The target was a DUF4333 domain-containing protein from Streptomyces.

Target sequence: MTTRNGHTVSKDKLADTVAERLAATTGQAKPDITCPEALEGKADATTRCTLTAADGSTLGVTVTVSAVDGDNVDFDIKADDTPTPAS

Starting binder sequence: MSKFFEFYKKLSPEYKDVAEEMEKIMEEFEKEGLPKEEARKKFRKLVKKYSEQRPELDQSLQMMLVYMDQILDELEKRR

This is the structural model for those sequences.
């Protein structure tokens, strides 16, 4: 993912990037990802995003900046080990 | 990993079946030398099978895949 020097990744762009990564990793369609906050393009910055299934259940994912190489920002994405059921 | 499978096993017979098949694939990976890429293919094929039969489950099955792919990567790093 590419950011401008010394600035943040918007929450909408972050959500789209996470969705693209998970789709590529799983070989499935892009999931419904929501990120409530922008993420600083700086190593070890972290935020929480949410994958929402059609039945309303959710899976939390933690997104951490793992590396910054010039304009490129790499992320680690770590899913929670337990989903939250639909209410 | 056991909390993840127990969550799904309690939701419905369909999720219980998927979780049990995923546990078998994970056992092949951990104990029988199944390569990571082959395990990933098996997980994807399993999810596709159930999604085709029950399209309403597609996103929930993707959640399971996300977690399983993460676990495969973590376990391989420890080898």
């Amino acid at each position: 993912m590419t950011t401008r020097n010394g600035h943040t990744v918007s929450k909408d762009k972050l959500a789209d990037t996470v969705a693209e990564r998970l789709a590529a990793t799983t070989g499935q369609a892009k999931p419904d990802i929501t990120c409530p906050e922008a993420l600083e393009g700086k190593a070890d910055a972290t935020t929480r995003c949410t994958l929402t299934a059609a039945d309303g259940s959710t899976l939390g994912v933690t997104v951490t900046v793992s590396a910054v190489d010039g304009d490129n920002v790499d992320f680690d994405i770590k899913a929670d080990d337990t989903p939250t059921p639909a209410s | 990993m056991s909390k993840f499978f127990e969550f799904y096993k309690k939701l419905s017979p369909e999720y219980k079946d998927v979780a049990e098949e995923m546990e078998k694939i994970m056992e092949e990976f951990e104990k029988e030398g199944l390569p990571k890429e082959e395990a990933r293919k098996k997980f994807r094929k399993l999810v596709k099978k159930y999604s085709e039969q029950r399209p309403e489950l597609d996103q929930s099955l993707q959640m399971m895949l996300v977690y399983m792919d993460q676990i495969l990567d973590e376990l391989e790093k420890r080898r």

All structures and binding outcomes here are computed predictions, with no affinity measurements behind them.

The first variant carried Q62A, in the binder's fourth helix. Q62 had packed against target T26, Q28 and P31 and hydrogen-bonded to T26 and the backbone of A29. Predicted affinity was essentially unchanged, and the starting design was kept. Alanine retained only the contact with target Q28, to which binder D58 gained a hydrogen bond. The glutamine's bonds may have been worth little, since polar groups must give up water to form them.

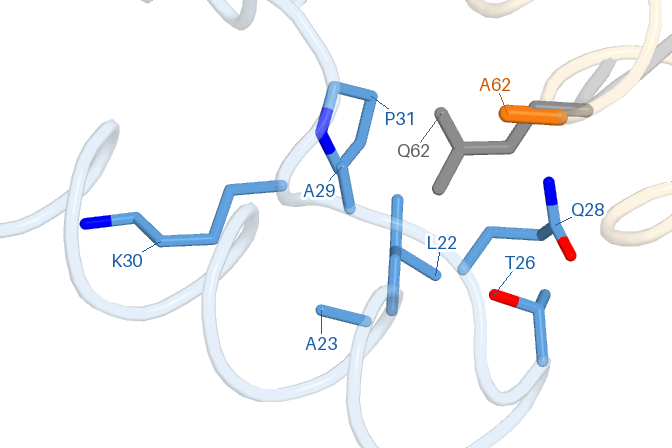
Q62A near target T26, Q28, A29 and P31, with the old side chain gray, the new one orange and target residues blue. Each close-up shows one of several predicted models, with close polar atoms joined by dashes; the text goes by what most predictions agree on, which may be fewer bonds.

Q59D and V66I came together, both in helix 4. Q59 had touched target A53 and A54, bonding to the latter's backbone, and V66 had rested on target L22. Predicted affinity rose, making this the best design so far. D59 kept the backbone bond, I66 reached target T26 as well as L22, and binder F4 gained a backbone-to-backbone bond with target D81. Isoleucine's extra carbon plausibly improved the packing, though neither replacement was tested alone.

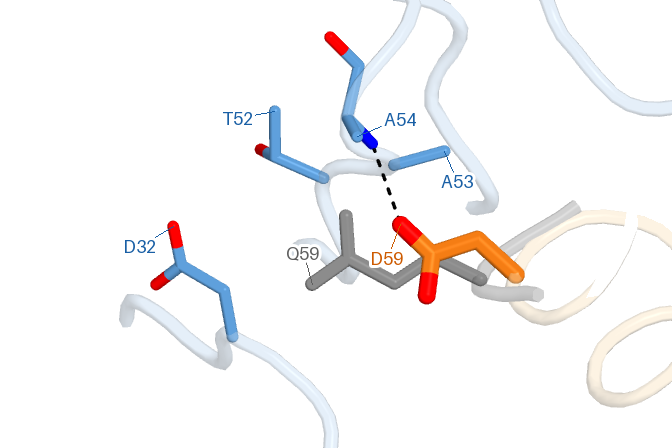
Q59D beside target T52, A53 and A54.

The next variant combined D59Y, I66T and Y67H, at positions that had contacted target A53 and A54, L22 and T26, and D81, respectively. Predicted affinity fell sharply, and the model could not place the binder reliably. A polar threonine against a leucine, or a bulky ring at position 59, could have been responsible.

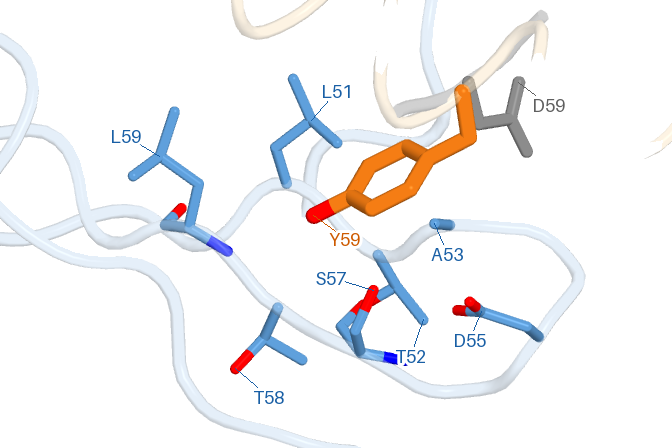
D59Y, overlaid on the earlier design's pose, near target A53, D55 and S57.

K45E reversed a charge in helix 3, where the lysine had no lasting contact with the target. The modelled interaction stayed about as strong, and the replacement was not retained. Glutamate made no steady contact either, which probably explained the indifference.

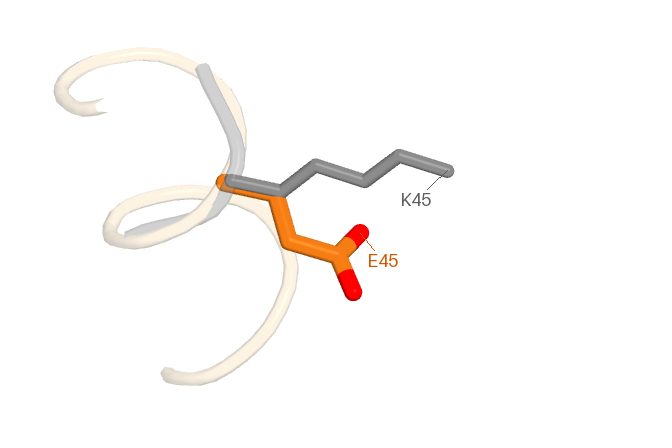
K45E, with no target residue close enough to be drawn.

K3P and F4M in helix 1 were then paired with D69F and Q70N in helix 4. K3 had grazed target D81 and T82, F4 had lain on D81 and P83, D69 on T25, and Q70 on K78 and A79. Predicted affinity held level, so the best design so far stood. P3 packed on target D81, M4 added target L59, F69 stayed on T25, and N70 bonded to the target backbone at I77 and A79. Binder I66 lost target T26 and binder E74 lost its salt bridge to target K78, so gains and losses may have cancelled.

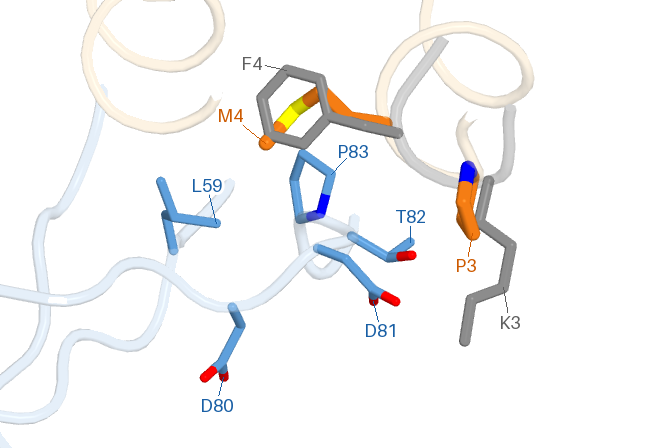
F4M and K3P near target L59, D81 and P83.

Another variant carried K3E, F4Y, I66M and Q70G. K3 and F4 had sat by target D81, I66 against L22 and T26, and Q70 against K78 and A79. The combination was computed to be strongly unfavorable and yielded no dependable pose. Glycine tends to destabilize helices, and glutamate might have repelled target D81, but no single cause could be identified.

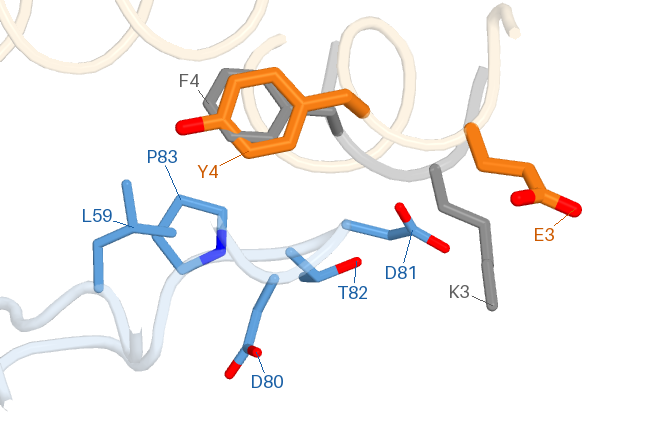
F4Y and K3E, overlaid on the earlier design's pose, near target D81, T82 and P83.

R44K and Y67W replaced an arginine bonded to the backbone of target A24 and T25 and a tyrosine lying on target D81. There was little change in predicted affinity, and neither was adopted. K44 only brushed target T25 and T26, and W67 only brushed D80 and D81, while binder F4 picked up target T82. The original contacts appeared to be dispensable.

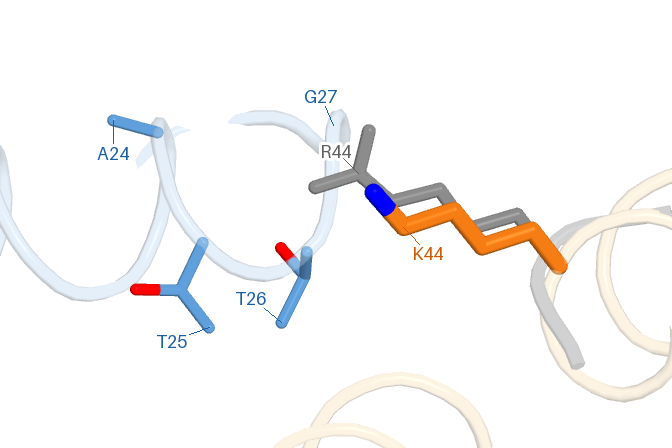
R44K beside target A24, T25 and T26.

V47I, Q62H, D69E and E74Q were made together. V47 had scarcely reached target Q28, Q62 had occupied the T26, Q28 and P31 patch, D69 had touched T25, and E74 had paired with K78. The modelled interaction became much weaker, and the binder's placement was uncertain. A rigid polar ring at 62 may have fitted poorly, or the loss of charge at 74 may have contributed.

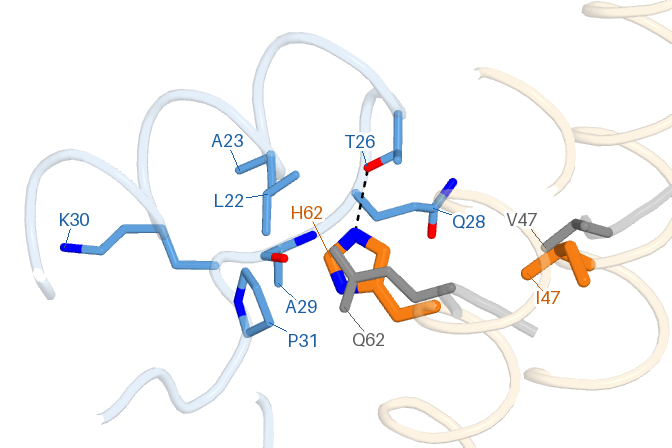
Q62H and V47I near target T26, Q28 and P31.

F7G and L65V both shortened hydrophobic side chains. F7, in helix 1, had covered target T82 through P85, and L65 had packed on target T26. Predicted affinity was lower. V65 still reached T26, but G7 held no steady contact, and binder F4 lost its backbone bond with target D81. Removing the ring probably loosened helix 1 from this proline-containing loop.

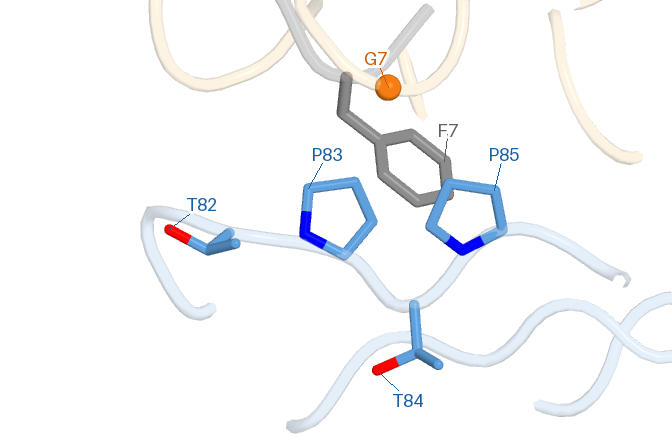
F7G beside target T82, P83, T84 and P85.

F7Y and I66Y placed tyrosines where F7 had met that same loop and I66 had met target L22 and T26. Predicted affinity dropped steeply, with no trustworthy complex to inspect. Position 7 gained only a hydroxyl, whereas position 66 gained a whole ring, so crowding at 66 was a reasonable but unproven explanation.

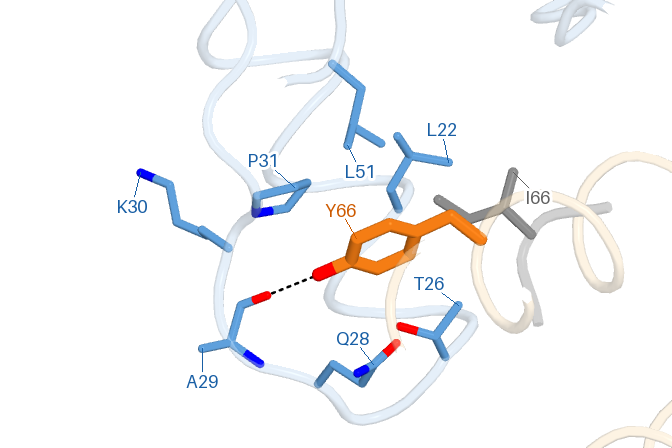
I66Y near target L22, T26, P31 and L51.

Q62R and L65K changed neighboring helix 4 residues that had both contacted target T26, with Q62 also reaching Q28, A29 and P31. The pair was computed to be highly unfavorable, and no convincing pose emerged. Burying positive charges on this uncharged patch would probably have been costly.

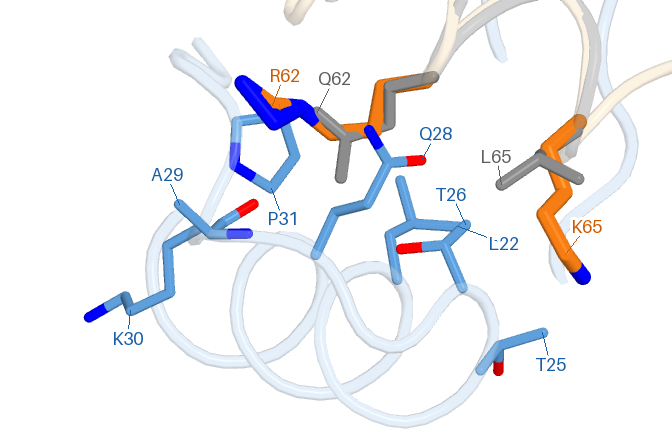
Q62R and L65K near target T25, T26, Q28 and P31.

The following variant combined F4M, Q53K, S60H and D69H. F4 had packed on target D81 and P83, Q53 had no stable contact, S60 had only skimmed target D55, and D69 had touched target T25. The modelled interaction got stronger, and all four entered the best design so far. H60 hydrogen-bonded to target D55 and binder K3 settled against target D81. M4 and H69 kept their predecessors' contacts, and K53 stayed clear of the target. Histidine's longer reach toward the aspartate was a plausible benefit, though it was not isolated.

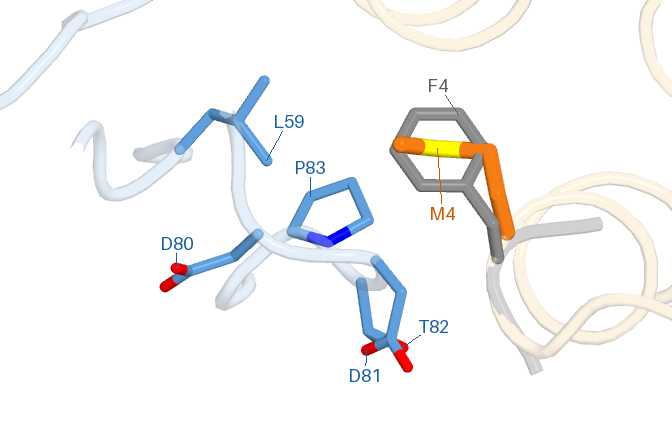
F4M near target L59, D81 and P83.

S51K alone altered a helix 3 serine that had no persistent target contact. Predicted affinity fell. This happened although K51 formed a hydrogen bond to target Q28 and binder L65 gained packing there. The contacts did not explain the loss, and showed that an added bond need not improve a design.

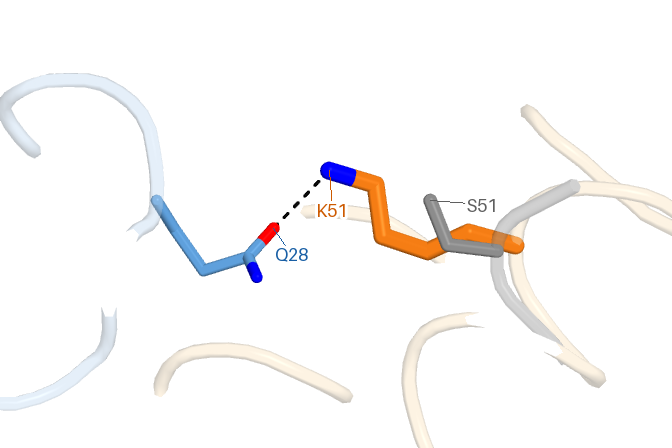
S51K beside target Q28.

D58Q and H60R changed a residue at the fringe of target Q28 and the histidine bonded to target D55. Predicted affinity was far lower. Q58 grazed target Q28 and A29, and R60 formed a salt bridge with D55. However, binder K3 lost its packing on target D81, and binder M4 lost both its backbone bond there and its packing on P83. The new ion pair apparently could not compensate for a weakened hold by helix 1.

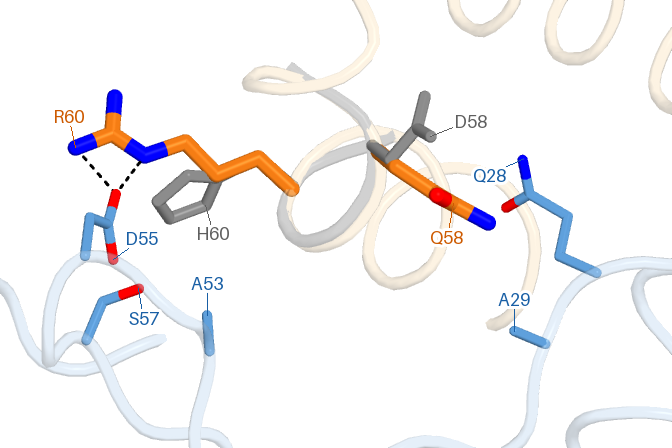
H60R and D58Q near target Q28, A29 and D55.

R40K, Q62L and Y67K were tried next. R40 had no regular target partner, Q62 had bonded to target T26 and A29 while packing on Q28 and P31, and Y67 had rested on target D81. The set was computed to be favorable and became the best design so far. K40 remained out of contact, while L62 packed on target T26, Q28 and P31 without hydrogen bonds. K67 formed a salt bridge with target D81 and bonded to the backbone of A79, despite the like charge of target K78 nearby. Better nonpolar packing and charge pairing could each have helped.

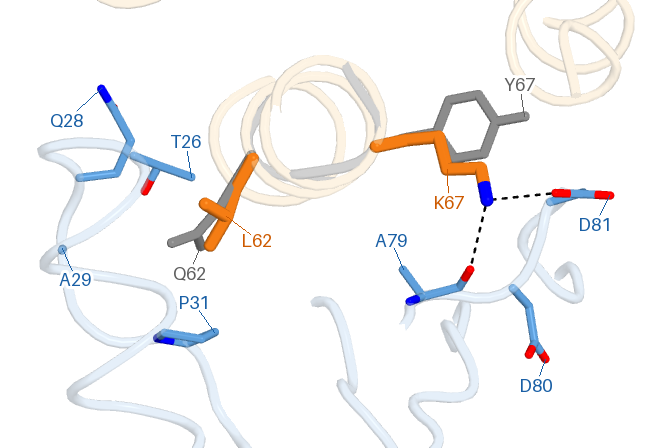
Q62L and Y67K near target T26, Q28, P31, A79 and D81.

F43L was a single replacement in helix 3, at a position without sustained target contact. Predicted affinity was higher, and leucine was carried forward. L43 made no steady contact either, but binder R44 now packed on target T26, while binder H69 lost its packing on target T25. The effect was presumably indirect, perhaps a shift in how the binder's helices sat together.

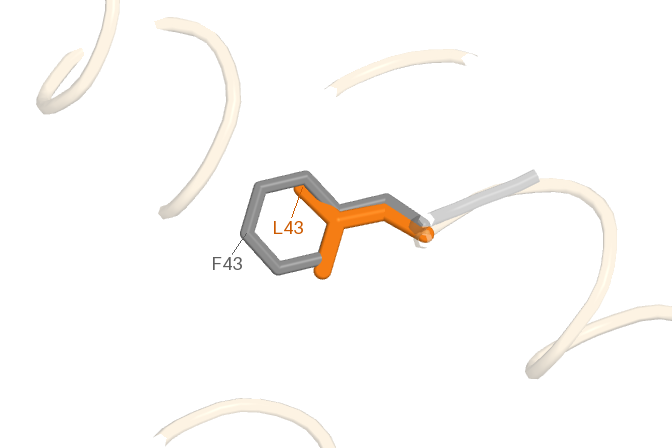
F43L, with no target residue near enough to be shown.

K3P, F7M, K16R and D73E formed another variant. K3 had touched target D81 and F7 had covered target P83 and P85, while K16 and D73 had no steady partners. The modelled interaction got weaker. P3 kept D81, and R16 and E73 stayed out of contact. M7 reached only P83, and binder Y8 lost that proline. As with F7G, the loss was consistent with an aromatic ring suiting the target's prolines, although other replacements accompanied both.

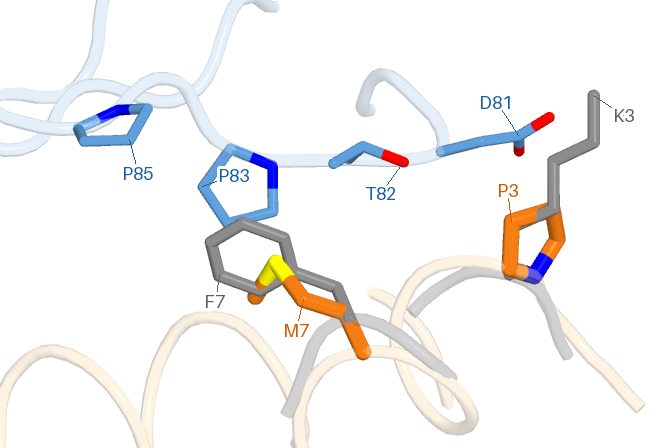
F7M and K3P near target D81, P83 and P85.

K3P, D17E, S51K and L62Q were also combined. K3 had packed on target D81 and L62 on target T26, Q28 and P31, whereas D17 and S51 had made no lasting contact. Predicted affinity fell substantially. P3 stayed on D81, E17 found no partner, and K51 again bonded to target Q28. Q62 regained its bond to the backbone of target A29 but lost T26. S51K had been unfavorable alone, and giving up the leucine may have added to the cost.

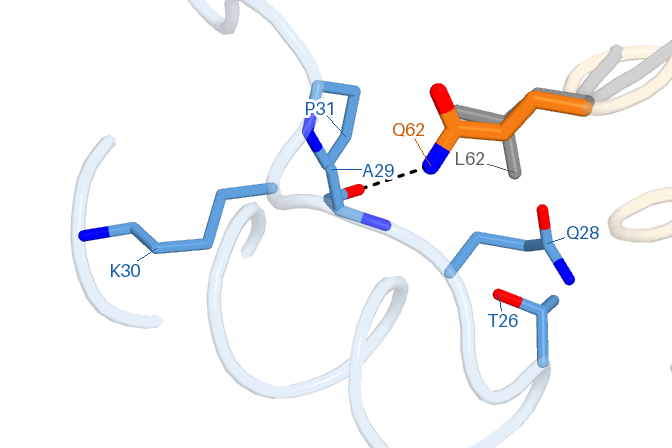
L62Q near target T26, Q28, A29 and P31.

The best design overall was the one obtained with F43L, and its predicted affinity was far higher than the starting binder's, with a confidently modelled interface. It carried F4M, R40K, F43L, Q53K, Q59D, S60H, Q62L, V66I, Y67K and D69H.

Final binder sequence: MSKMFEFYKKLSPEYKDVAEEMEKIMEEFEKEGLPKEEAKKKLRKLVKKYSEKRPELDDHLLMMLIKMHQILDELEKRR

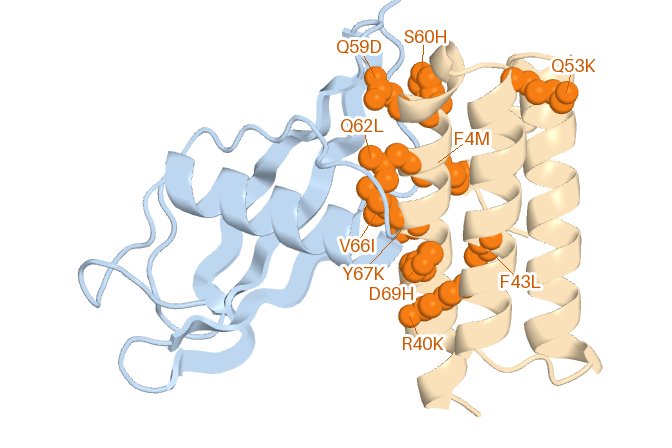
The final complex, with the target pale blue, the binder pale orange and side chains that differ from the start as orange spheres.

The predictions favored a binder whose fourth helix laid medium-sized hydrophobic side chains on the target: L62 on T26, Q28 and P31, M63 on L51, T58 and L59, L65 on T26 and Q28, and I66 on L22. Polar binder residues surrounded this core. D59, H69 and Q70 bonded to the target backbone, H60 bonded to target D55, and K67 and E74 paired with the opposite charges of target D81 and K78. Helix 1 supplied a second anchor, with M4 bonded through its backbone to target D81, the F7 ring on target P83 and P85, and Y8 on P83. Behind the interface, leucine was preferred to phenylalanine at binder position 43.

The predictions argued against lysine at binder position 51. Less firmly, because these replacements came in groups, they also disfavored positive charges at 62 and 65, threonine, methionine or tyrosine at 66, and giving up phenylalanine at 7. An extra hydrogen bond or salt bridge was no guarantee of higher predicted affinity, particularly when helix 1 lost contacts in the same variant.